# Nanobody replacements against a bacterial antitoxin subunit

Target, a toxin-antitoxin system antitoxin subunit from Pseudomonadota: MNKDVFQGIVDICQTHAERLHWSMQHLADKQPYTAASLSELTEIELAVFDQFIVRFSKLQDVMGAKLFPAVIELTYEEGELTTFIDKLNRLEKIGALGSVEQWLKLREMRNQFAHDYPDDPEIQSALLNKAFGMAGQLLQCLDHVVCFAAKYQ

Starting nanobody (VHH): EVQLLESGGGEVQPGGSLRLSCAASGFTVSSRAMSWYRQAPGKQREWVSTILISGSTYYAESVKGRFTISRDNAKNTLYLQMSSLRAEDTAVYYCATSEGENYYPVIGTVDYWGQGTLVTVKP

In silico complex, binder last:
């Protein structure tokens, strides 16, 4: 793996992470959200919420599609990894990923954002509150992977 | 057993500079995300800056470009270099961290606070 290419992938992840963090910063003081408090969001806050969803999704996507395969290649691991789950299990075993189970939950949250936004305000508020907690876990996962990869630079 | 001890606060003129220190014990400063918070009289405590385990840094918009967070692993100490200080920066500044991996500065809970150090920027 070319180290400049690897660093380019990390830089993309960090850009998404910075913008995700920015959106969380502007929304955090209104947690926990309720059906009532969602009805009181300003147009600006709704736009920040959309940015949160987009950045969560893009970061999760780039980590899974580019960062994780790049870490495997960086470490020159023996054997053939034929499935995505095999790659995740390898990353967990070598210490790059803290928990495969947690990553799959983060992917499921990202998938919920890829589908229609719920119409029910009670479901919307529950989803948003869960997503804020999971966004922190996603950012921490990125930080852990970056720390791990530094050993191979 | 985790302890955080802030120092370096004081009085300064507008436009001046100060460096705050937070001596940590019970853990290594590079093993956790570390943050600075501040609380002006009569206001809610607000987040100022975070340094992650990777060394990545984040800043509140009100301080971006003027404050720099850093750490010295050999001294086990977190720093906040403050410059271009304004009257609205007057506050008690707190060093903060959490137990384990659940901490993230905006949405995580802070498990440990220092005692605080007062920064006063004269009008």
């Amino acid at each position: 793996m070319n180290k400049d290419v690897f660093q380019g992938i990390v830089d993309i992840c960090q850009t998404h992470a910075e913008r995700l963090h920015w959106s969380m910063q502007h929304l955090a003081d209104k947690q926990p959200y309720t059906a009532a408090s969602l009805s009181e969001l300003t147009e600006i806050e709704l736009a920040v919420f959309d940015q949160f969803i987009v950045r969560f999704s893009k970061l999760q996507d780039v980590m899974g599609a580019k960062l994780f395969p790049a870490v495997i290649e960086l470490t020159y691991e023996e054997g053939e990894l034929t499935t995505f789950i095999d790659k995740l299990n390898r990353l967990e075993k070598i210490g790059a990923l803290g928990s495969v189970e947690q990553w799959l939950k983060l992917r499921e949250m990202r998938n919920q954002f890829a589908h229609d936004y719920p119409d029910d305000p009670e479901i919307q508020s529950a989803l948003l509150n869960k997503a804020f907690g999971m966004a922190g876990q996603l950012l921490q996962c990125l930080d852990h992977v970056v720390c791990f990869a530094a050993k191979y630079q | 057993e985790v302890q955080l001890l802030e120092s370096g606060g004081g009085e300064v003129q507008p436009g001046g500079s100060l460096r705050l220190s937070c001596a940590a014990s019970g853990f290594t400063v590079s093993s956790r995300a570390m943050s600075w918070y501040r609380q002006a009289p009569g206001k809610q405590r607000e987040w100022v800056s975070t340094i992650l385990i990777s060394g990545s840094t984040y800043y509140a918009e009100s301080v971006k470009g003027r404050f720099t967070i850093s750490r010295d692993n050999a001294k086990n100490t977190l720093y906040l270099q403050m410059s271009s200080l304004r009257a609205e920066d007057t506050a008690v500044y707190y060093c903060a961290t959490s137990e384990g991996e659940n901490y993230y500065p905006v949405i995580g809970t802070v498990d440990y606070w220092g005692q605080g150090t007062l920064v006063t920027v004269k009008p």

The site is helical, spanning target residues Gln14 to Ala28 and Gly133 to Cys147. The binder's CDR2 loop hydrogen-bonds to target Asp143 and Gln14, while CDR3 lies across His21, Met24, Gln25, Leu139 and Gln140. Framework Trp47 of the binder rests against target His21 and Gln25. Numbering is sequential along each chain and follows no antibody scheme.

All structures and binding effects here are computed, and none has been tested experimentally. Each step modifies the baseline, the best design up to that point.

## Step 1

Proline, asparagine and aspartate go in place of binder Ile107, Gly108 and Thr109, none of which touches the target consistently. Predicted affinity falls sharply relative to the baseline, and the replacements are dropped.

The variant has no reliable placement on the target. Adding a rigid proline while removing a flexible glycine may distort CDR3.

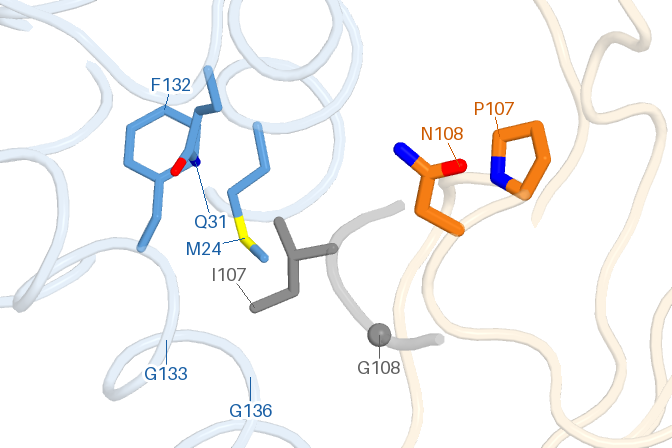
Proline and asparagine in place of Ile107 and Gly108, overlaid on the baseline near target Met24 and Phe132, with old side chains gray, new ones orange and target residues blue. These views use one predicted model apiece and draw its polar contacts as dashes; the discussion ignores those that don't recur across predictions.

## Step 2

The binder takes lysine in place of Ser54 and serine in place of Gly100. Ser54 hydrogen-bonds to target Asp143 through both backbone and side chain and touches Val146; Gly100 grazes target Gln140. Think of this pair as a large downgrade to predicted binding; the baseline stays.

No convincing complex emerges. Lysine plausibly cannot reproduce serine's short hydrogen bond, although losing the glycine may also matter.

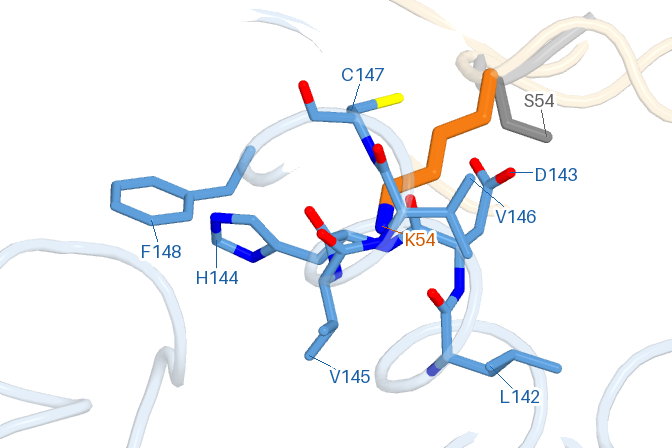
Lysine in place of Ser54, overlaid on the baseline near target Asp143, Val146 and Cys147.

## Step 3

Proline goes in place of binder Leu52, which lies against target Asp143, and aspartate in place of Tyr104, which covers target His21, Gly136 and Leu139. Introducing them is predicted to lower binding greatly, so neither is kept.

The binder's position becomes uncertain. Aspartate likely suits this partly nonpolar patch poorly, and proline could strain CDR2.

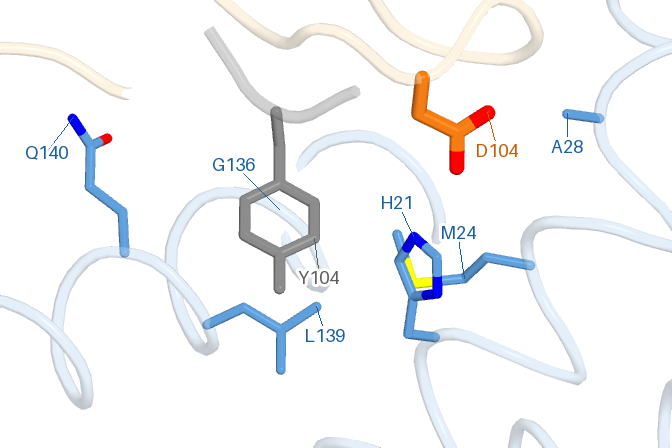
Aspartate in place of Tyr104, overlaid on the baseline near target His21, Gly136 and Leu139.

## Step 4

This step puts isoleucine in place of binder Ser54, the partner of target Asp143, and tryptophan in place of Tyr58, which touches target Glu18 and His21. The result is a large predicted affinity loss, and the baseline stands.

Again, no dependable binding geometry appears. Both Ser54 replacements trade a hydroxyl for bulk, suggesting a need for a small polar residue, though neither is tested alone.

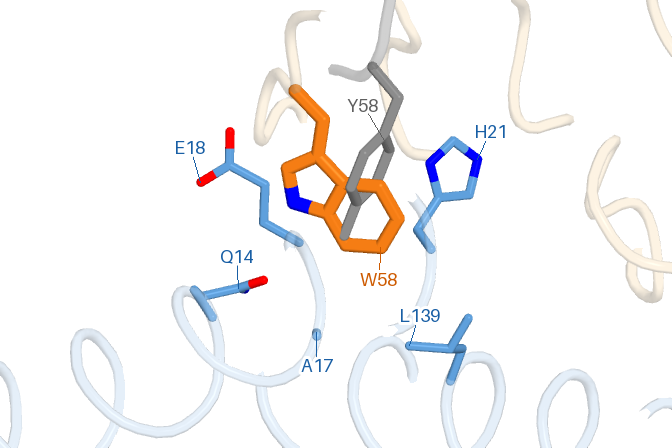
Tryptophan in place of Tyr58, beside target Glu18 and His21.

## Step 5

The binder receives arginine in place of Ser56, aspartate in place of Tyr59 and isoleucine in place of Val106. Ser56 hydrogen-bonds to target Gln14, Tyr59 brushes target Gln25, and Val106 meets target Met24 and Gln25. When these are applied, binding is expected to strengthen, and the variant becomes the baseline.

Arg56 keeps the bond to target Gln14 and also lies against it, while Asp59 remains peripheral. Ile106 contacts target His21 and Gln25, and binder Tyr104 reaches target Met24. The larger side chains at 56 and 106 may fill the interface better, but their contributions cannot be separated.

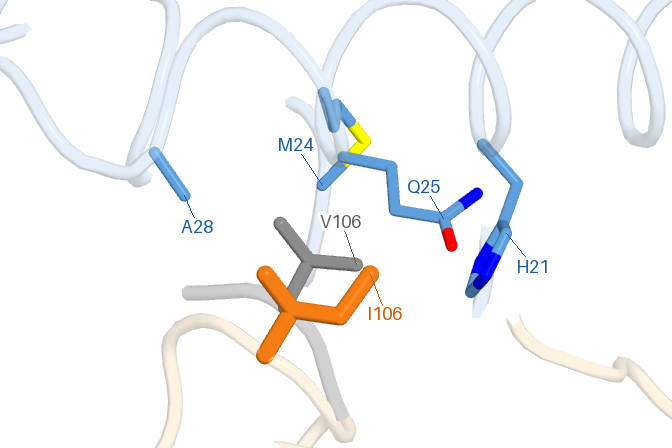
Isoleucine in place of Val106, beside target His21, Met24 and Gln25.

## Step 6

Proline goes in place of binder Ala33, a CDR1 residue without lasting target contact, and leucine in place of Ile53, whose backbone bonds to target Asp143. Predicted affinity increases relative to the baseline, and both carry forward.

Pro33 makes no steady contact either, Leu53 keeps the backbone bond, and binder Arg56 loses its hydrogen bond to target Gln14. These contacts do not explain the gain; a better-shaped loop is one possibility.

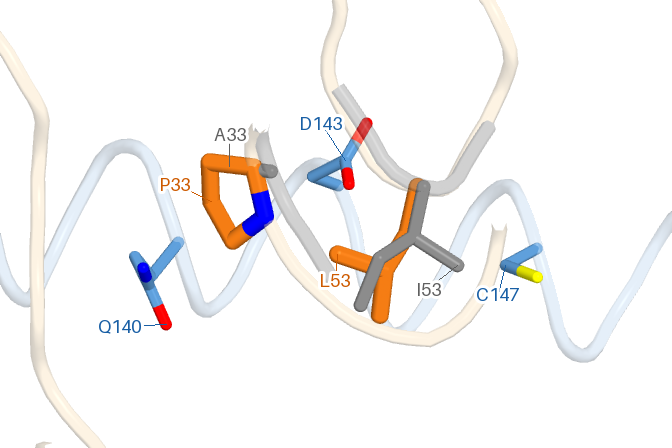
Leucine in place of Ile53 and proline in place of Ala33, with target Gln140, Asp143 and Cys147.

## Step 7

The binder takes phenylalanine in place of Tyr58, valine in place of Ile106 and alanine in place of Val110. Tyr58 touches target Glu18 and His21, Ile106 spans target His21, Met24 and Gln25, and Val110 has no regular target partner. Think of the set as a major downgrade to predicted binding; it is discarded.

Phe58 retains only target His21, Val106 keeps the same partners, and Arg56 regains its bond to target Gln14. Such modest changes hardly explain the drop, so Val110 may support the loop internally.

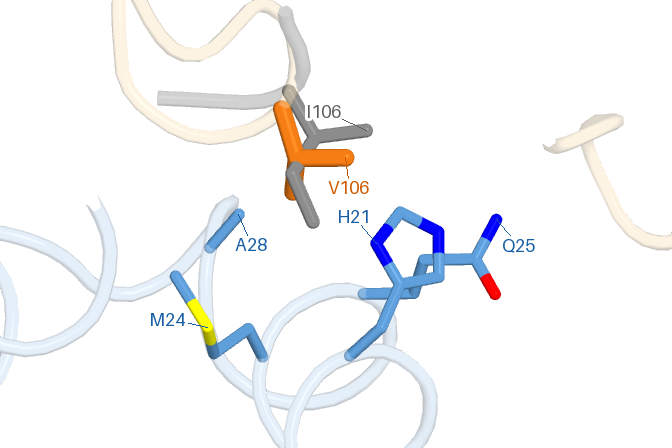
Valine in place of Ile106, beside target His21, Met24 and Gln25.

## Step 8

Aspartate goes in place of binder Glu101, now only skimming target Gln140, and proline in place of Ile106, which contacts target His21, Met24 and Gln25. Introducing them is predicted to raise binding, and both join the baseline.

Asp101 settles against target Gln137, and Pro106 against target Gln25. Binder Gly100 gains a backbone bond to target Gln140, while Leu53 and Asn102 reach target Cys147 and Gly136, respectively. Binder Trp47 loses its contacts, and Tyr58 leaves target Glu18. A shorter acid and a stiffer backbone may together seat CDR3 more favorably.

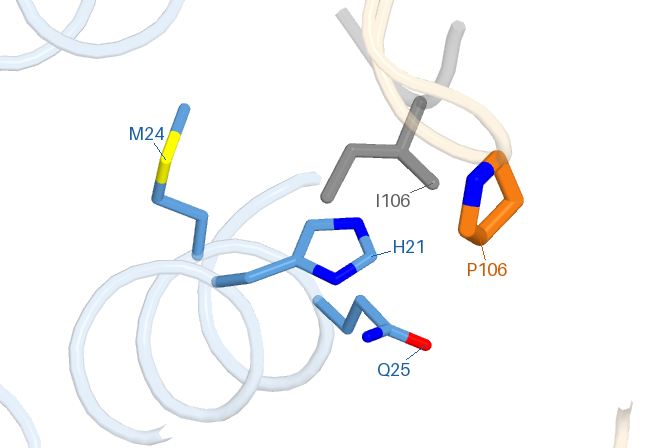
Proline in place of Ile106, with target His21, Met24 and Gln25.

## Step 9

This step puts tyrosine in place of binder Asp59, which has no stable contact, and leucine in place of Pro105, whose backbone bonds to target His21. The variant gives a large predicted affinity loss and is set aside.

The binder shifts. Its Tyr59 and Glu61 form backbone bonds to target Gln25 and Trp47 returns to the interface, but Leu105 only grazes target His21 and Met24. Binder Ser54, Gly100 and Asp101 lose contacts with target Cys147, Gln140 and Gln137, respectively. The new bonds apparently cannot compensate.

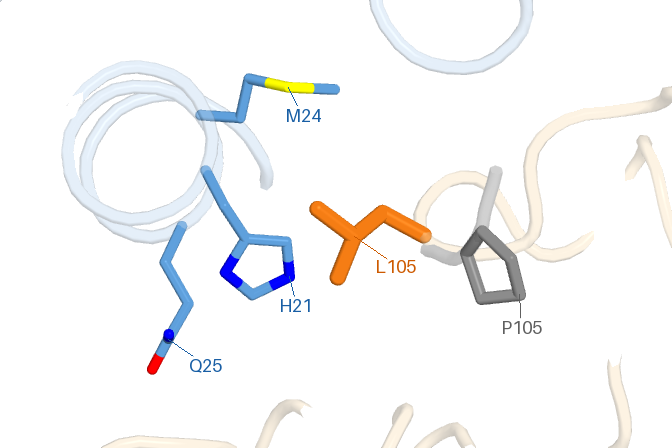
Leucine in place of Pro105, with the baseline binder overlaid on the variant near target His21, Met24 and Gln25.

## Step 10

Tryptophan goes in place of binder Tyr104, which rests on target His21 and Leu139, and threonine in place of Ile107, now against target Met24 and Gln25. When both are applied, modelled binding weakens, so the baseline holds.

Trp104 adds target Gly136 and Gln140, while Thr107 exchanges target Gln25 for Phe132. Despite gains elsewhere, binder Ser54 loses target Cys147 and Asp101 loses target Gln137. The larger ring may displace its neighbors, or threonine may suit the nonpolar methionine less well.

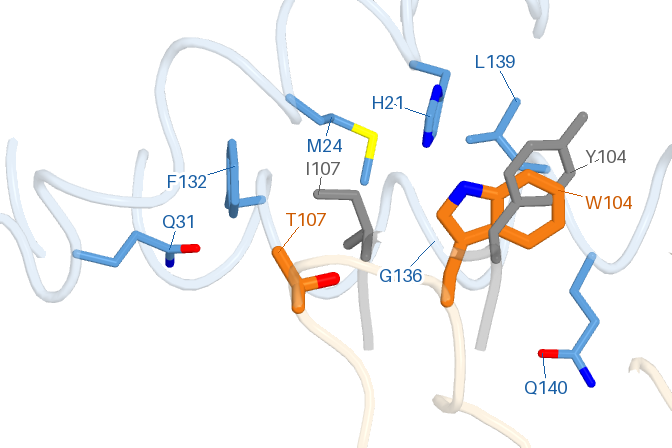
Tryptophan in place of Tyr104 and threonine in place of Ile107, with target His21, Met24, Phe132 and Leu139.

## Step 11

The binder receives serine in place of Arg56, now salt-bridged to target Glu18, and asparagine in place of Asp101, which touches target Gln137. Predicted affinity decreases relative to the baseline, and neither is retained.

Ser56 only brushes target Gln14, whereas Asn101 preserves its contact. The missing salt bridge is the likeliest cause, though the charge at 101 may also count.

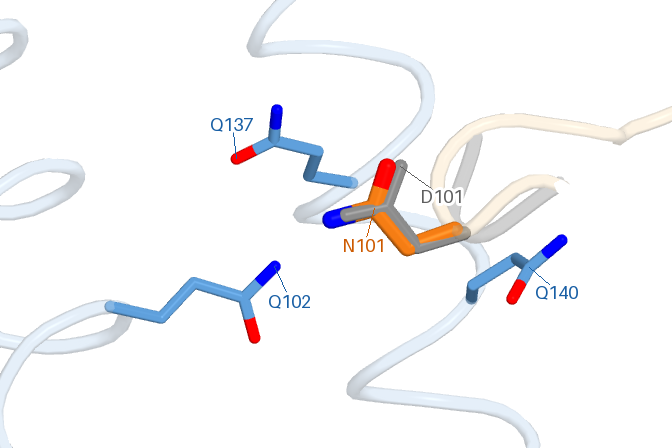
Asparagine in place of Asp101, beside target Gln137 and Gln140.

## Step 12

Phenylalanine goes in place of binder Tyr104, which contacts target His21 and Leu139, and alanine in place of Pro105, backbone-bonded to that histidine. Think of these as a downgrade to predicted binding; the baseline is unchanged.

Those contacts survive, and Phe104 adds target Gly136. Binder Trp47 and Glu61 engage target Gln25, but CDR2 loses target Cys147 and Gly100 loses its bond to target Gln140. Proline's rigidity or tyrosine's hydroxyl may help position the loops.

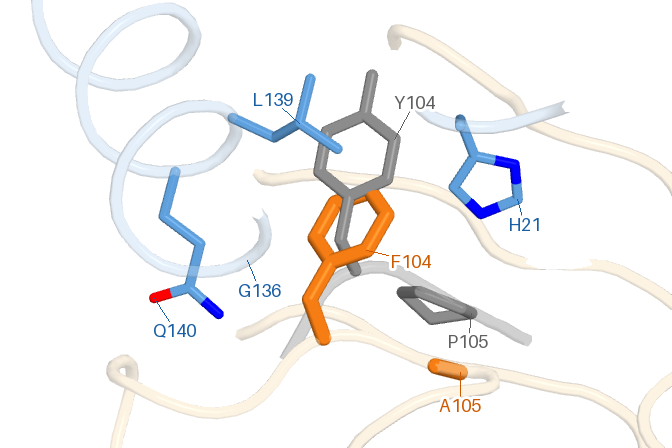
Phenylalanine in place of Tyr104 and alanine in place of Pro105, with target His21, Gly136 and Leu139.

## Step 13

This step puts lysine in place of binder Arg56, paired with target Glu18, and leucine in place of Ile107, which meets target Met24 and Gln25. Introducing them is expected to lower binding, and both are dropped.

Lys56 keeps the salt bridge, while Leu107 retains only target Met24. Binder Trp47 and Tyr58 gain contacts, but residues 100 to 102 lose contacts with target Gly136, Gln137 and Gln140. Side-chain shape seems to matter even when charge and hydrophobicity are conserved.

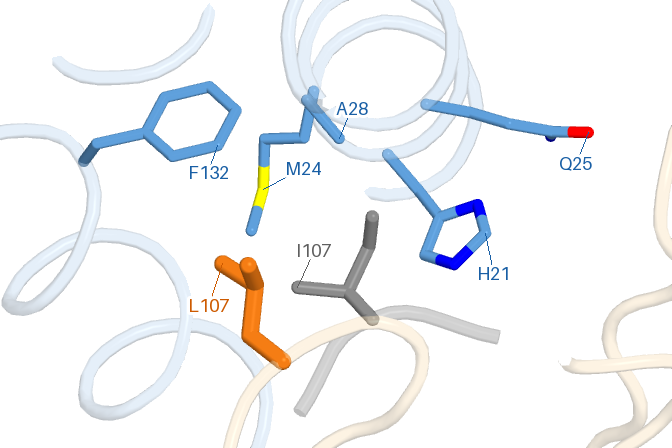
Leucine in place of Ile107, with target Met24, Gln25 and Phe132.

## Step 14

Glycine goes in place of binder Leu52, which leans on target Asp143, and threonine in place of Tyr103, whose backbone bonds to target Gln140. The outcome is a steep predicted affinity loss, leaving the baseline as it is.

Gly52 scarcely reaches target Asp143, although Thr103 hydrogen-bonds to target Gln140. Binder Ser54, Asp101 and Asn102 lose contacts as Trp47 and Glu61 gain them. Removing two bulky side chains probably leaves the loops poorly supported.

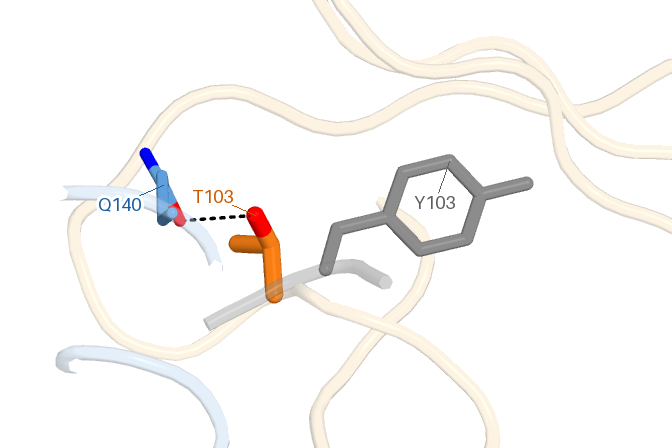
Threonine in place of Tyr103, beside target Gln140.

## Step 15

The binder takes valine in place of Leu53 and glutamine in place of Asp101. Leu53 bonds through its backbone to target Asp143 and touches Cys147; Asp101 meets target Gln137. When these are applied, binding is predicted to weaken greatly, and neither is kept.

Val53 preserves its contacts, while Gln101 trades target Gln137 for a backbone bond to Gln140. Binder Arg56 and Pro106 add contacts with target Gln14 and Ala28. Position 101 may prefer a short acid, but the contacts leave the size of the loss unexplained.

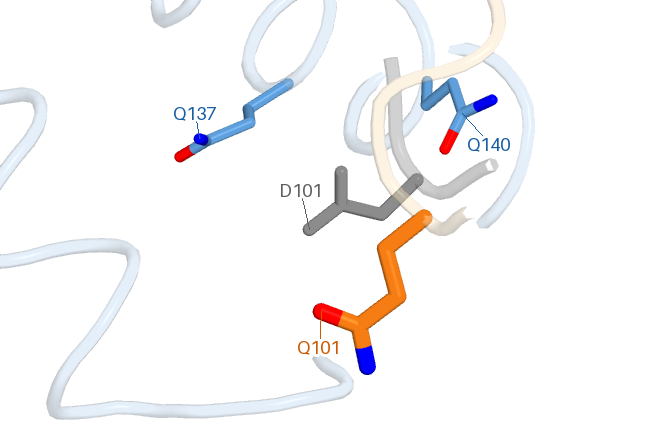
Glutamine in place of Asp101, beside target Gln137 and Gln140.

## The resulting design

Best design overall: EVQLLESGGGEVQPGGSLRLSCAASGFTVSSRPMSWYRQAPGKQREWVSTILLSGRTYDAESVKGRFTISRDNAKNTLYLQMSSLRAEDTAVYYCATSEGDNYYPPIGTVDYWGQGTLVTVKP

It carries Pro33, Leu53, Arg56, Asp59, Asp101 and Pro106 from steps 5, 6 and 8. Its predicted binding is far better than the starting nanobody's, and its interface is modelled with confidence.

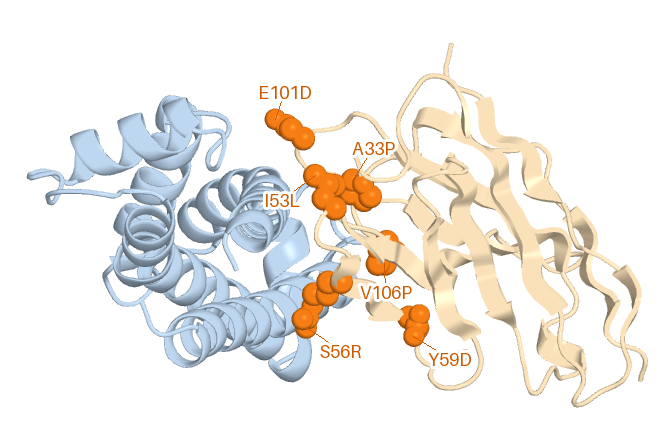
The whole final complex, with the target pale blue, the binder pale orange and side chains that differ from the start as orange spheres.

## What this target wants

Every step combines replacements, so preferences at single positions are inferences. In binder CDR2, the predictions favor leucines at 52 and 53 and a small, hydrogen-bonding serine at 54, gathered around target Asp143 and Cys147. They also favor Arg56 opposite target Glu18 and Tyr58 against target His21.

In CDR3, they favor a loop whose backbone bonds to target Gln140 and His21, probably helped by prolines at 105 and 106. Its preferred side chains are a short acid at 101 beside target Gln137, tyrosine at 104 over target His21 and Leu139, and hydrophobic isoleucine at 107 against target Met24.

The predictions argue against bulk at binder position 54, stripping the large side chains from 52, 103 or 104, and replacing Pro105. Extra contacts through binder Trp47 or Glu61 appear to be a poor trade when the loops loosen their hold on the target helix running from Gly136 to Cys147.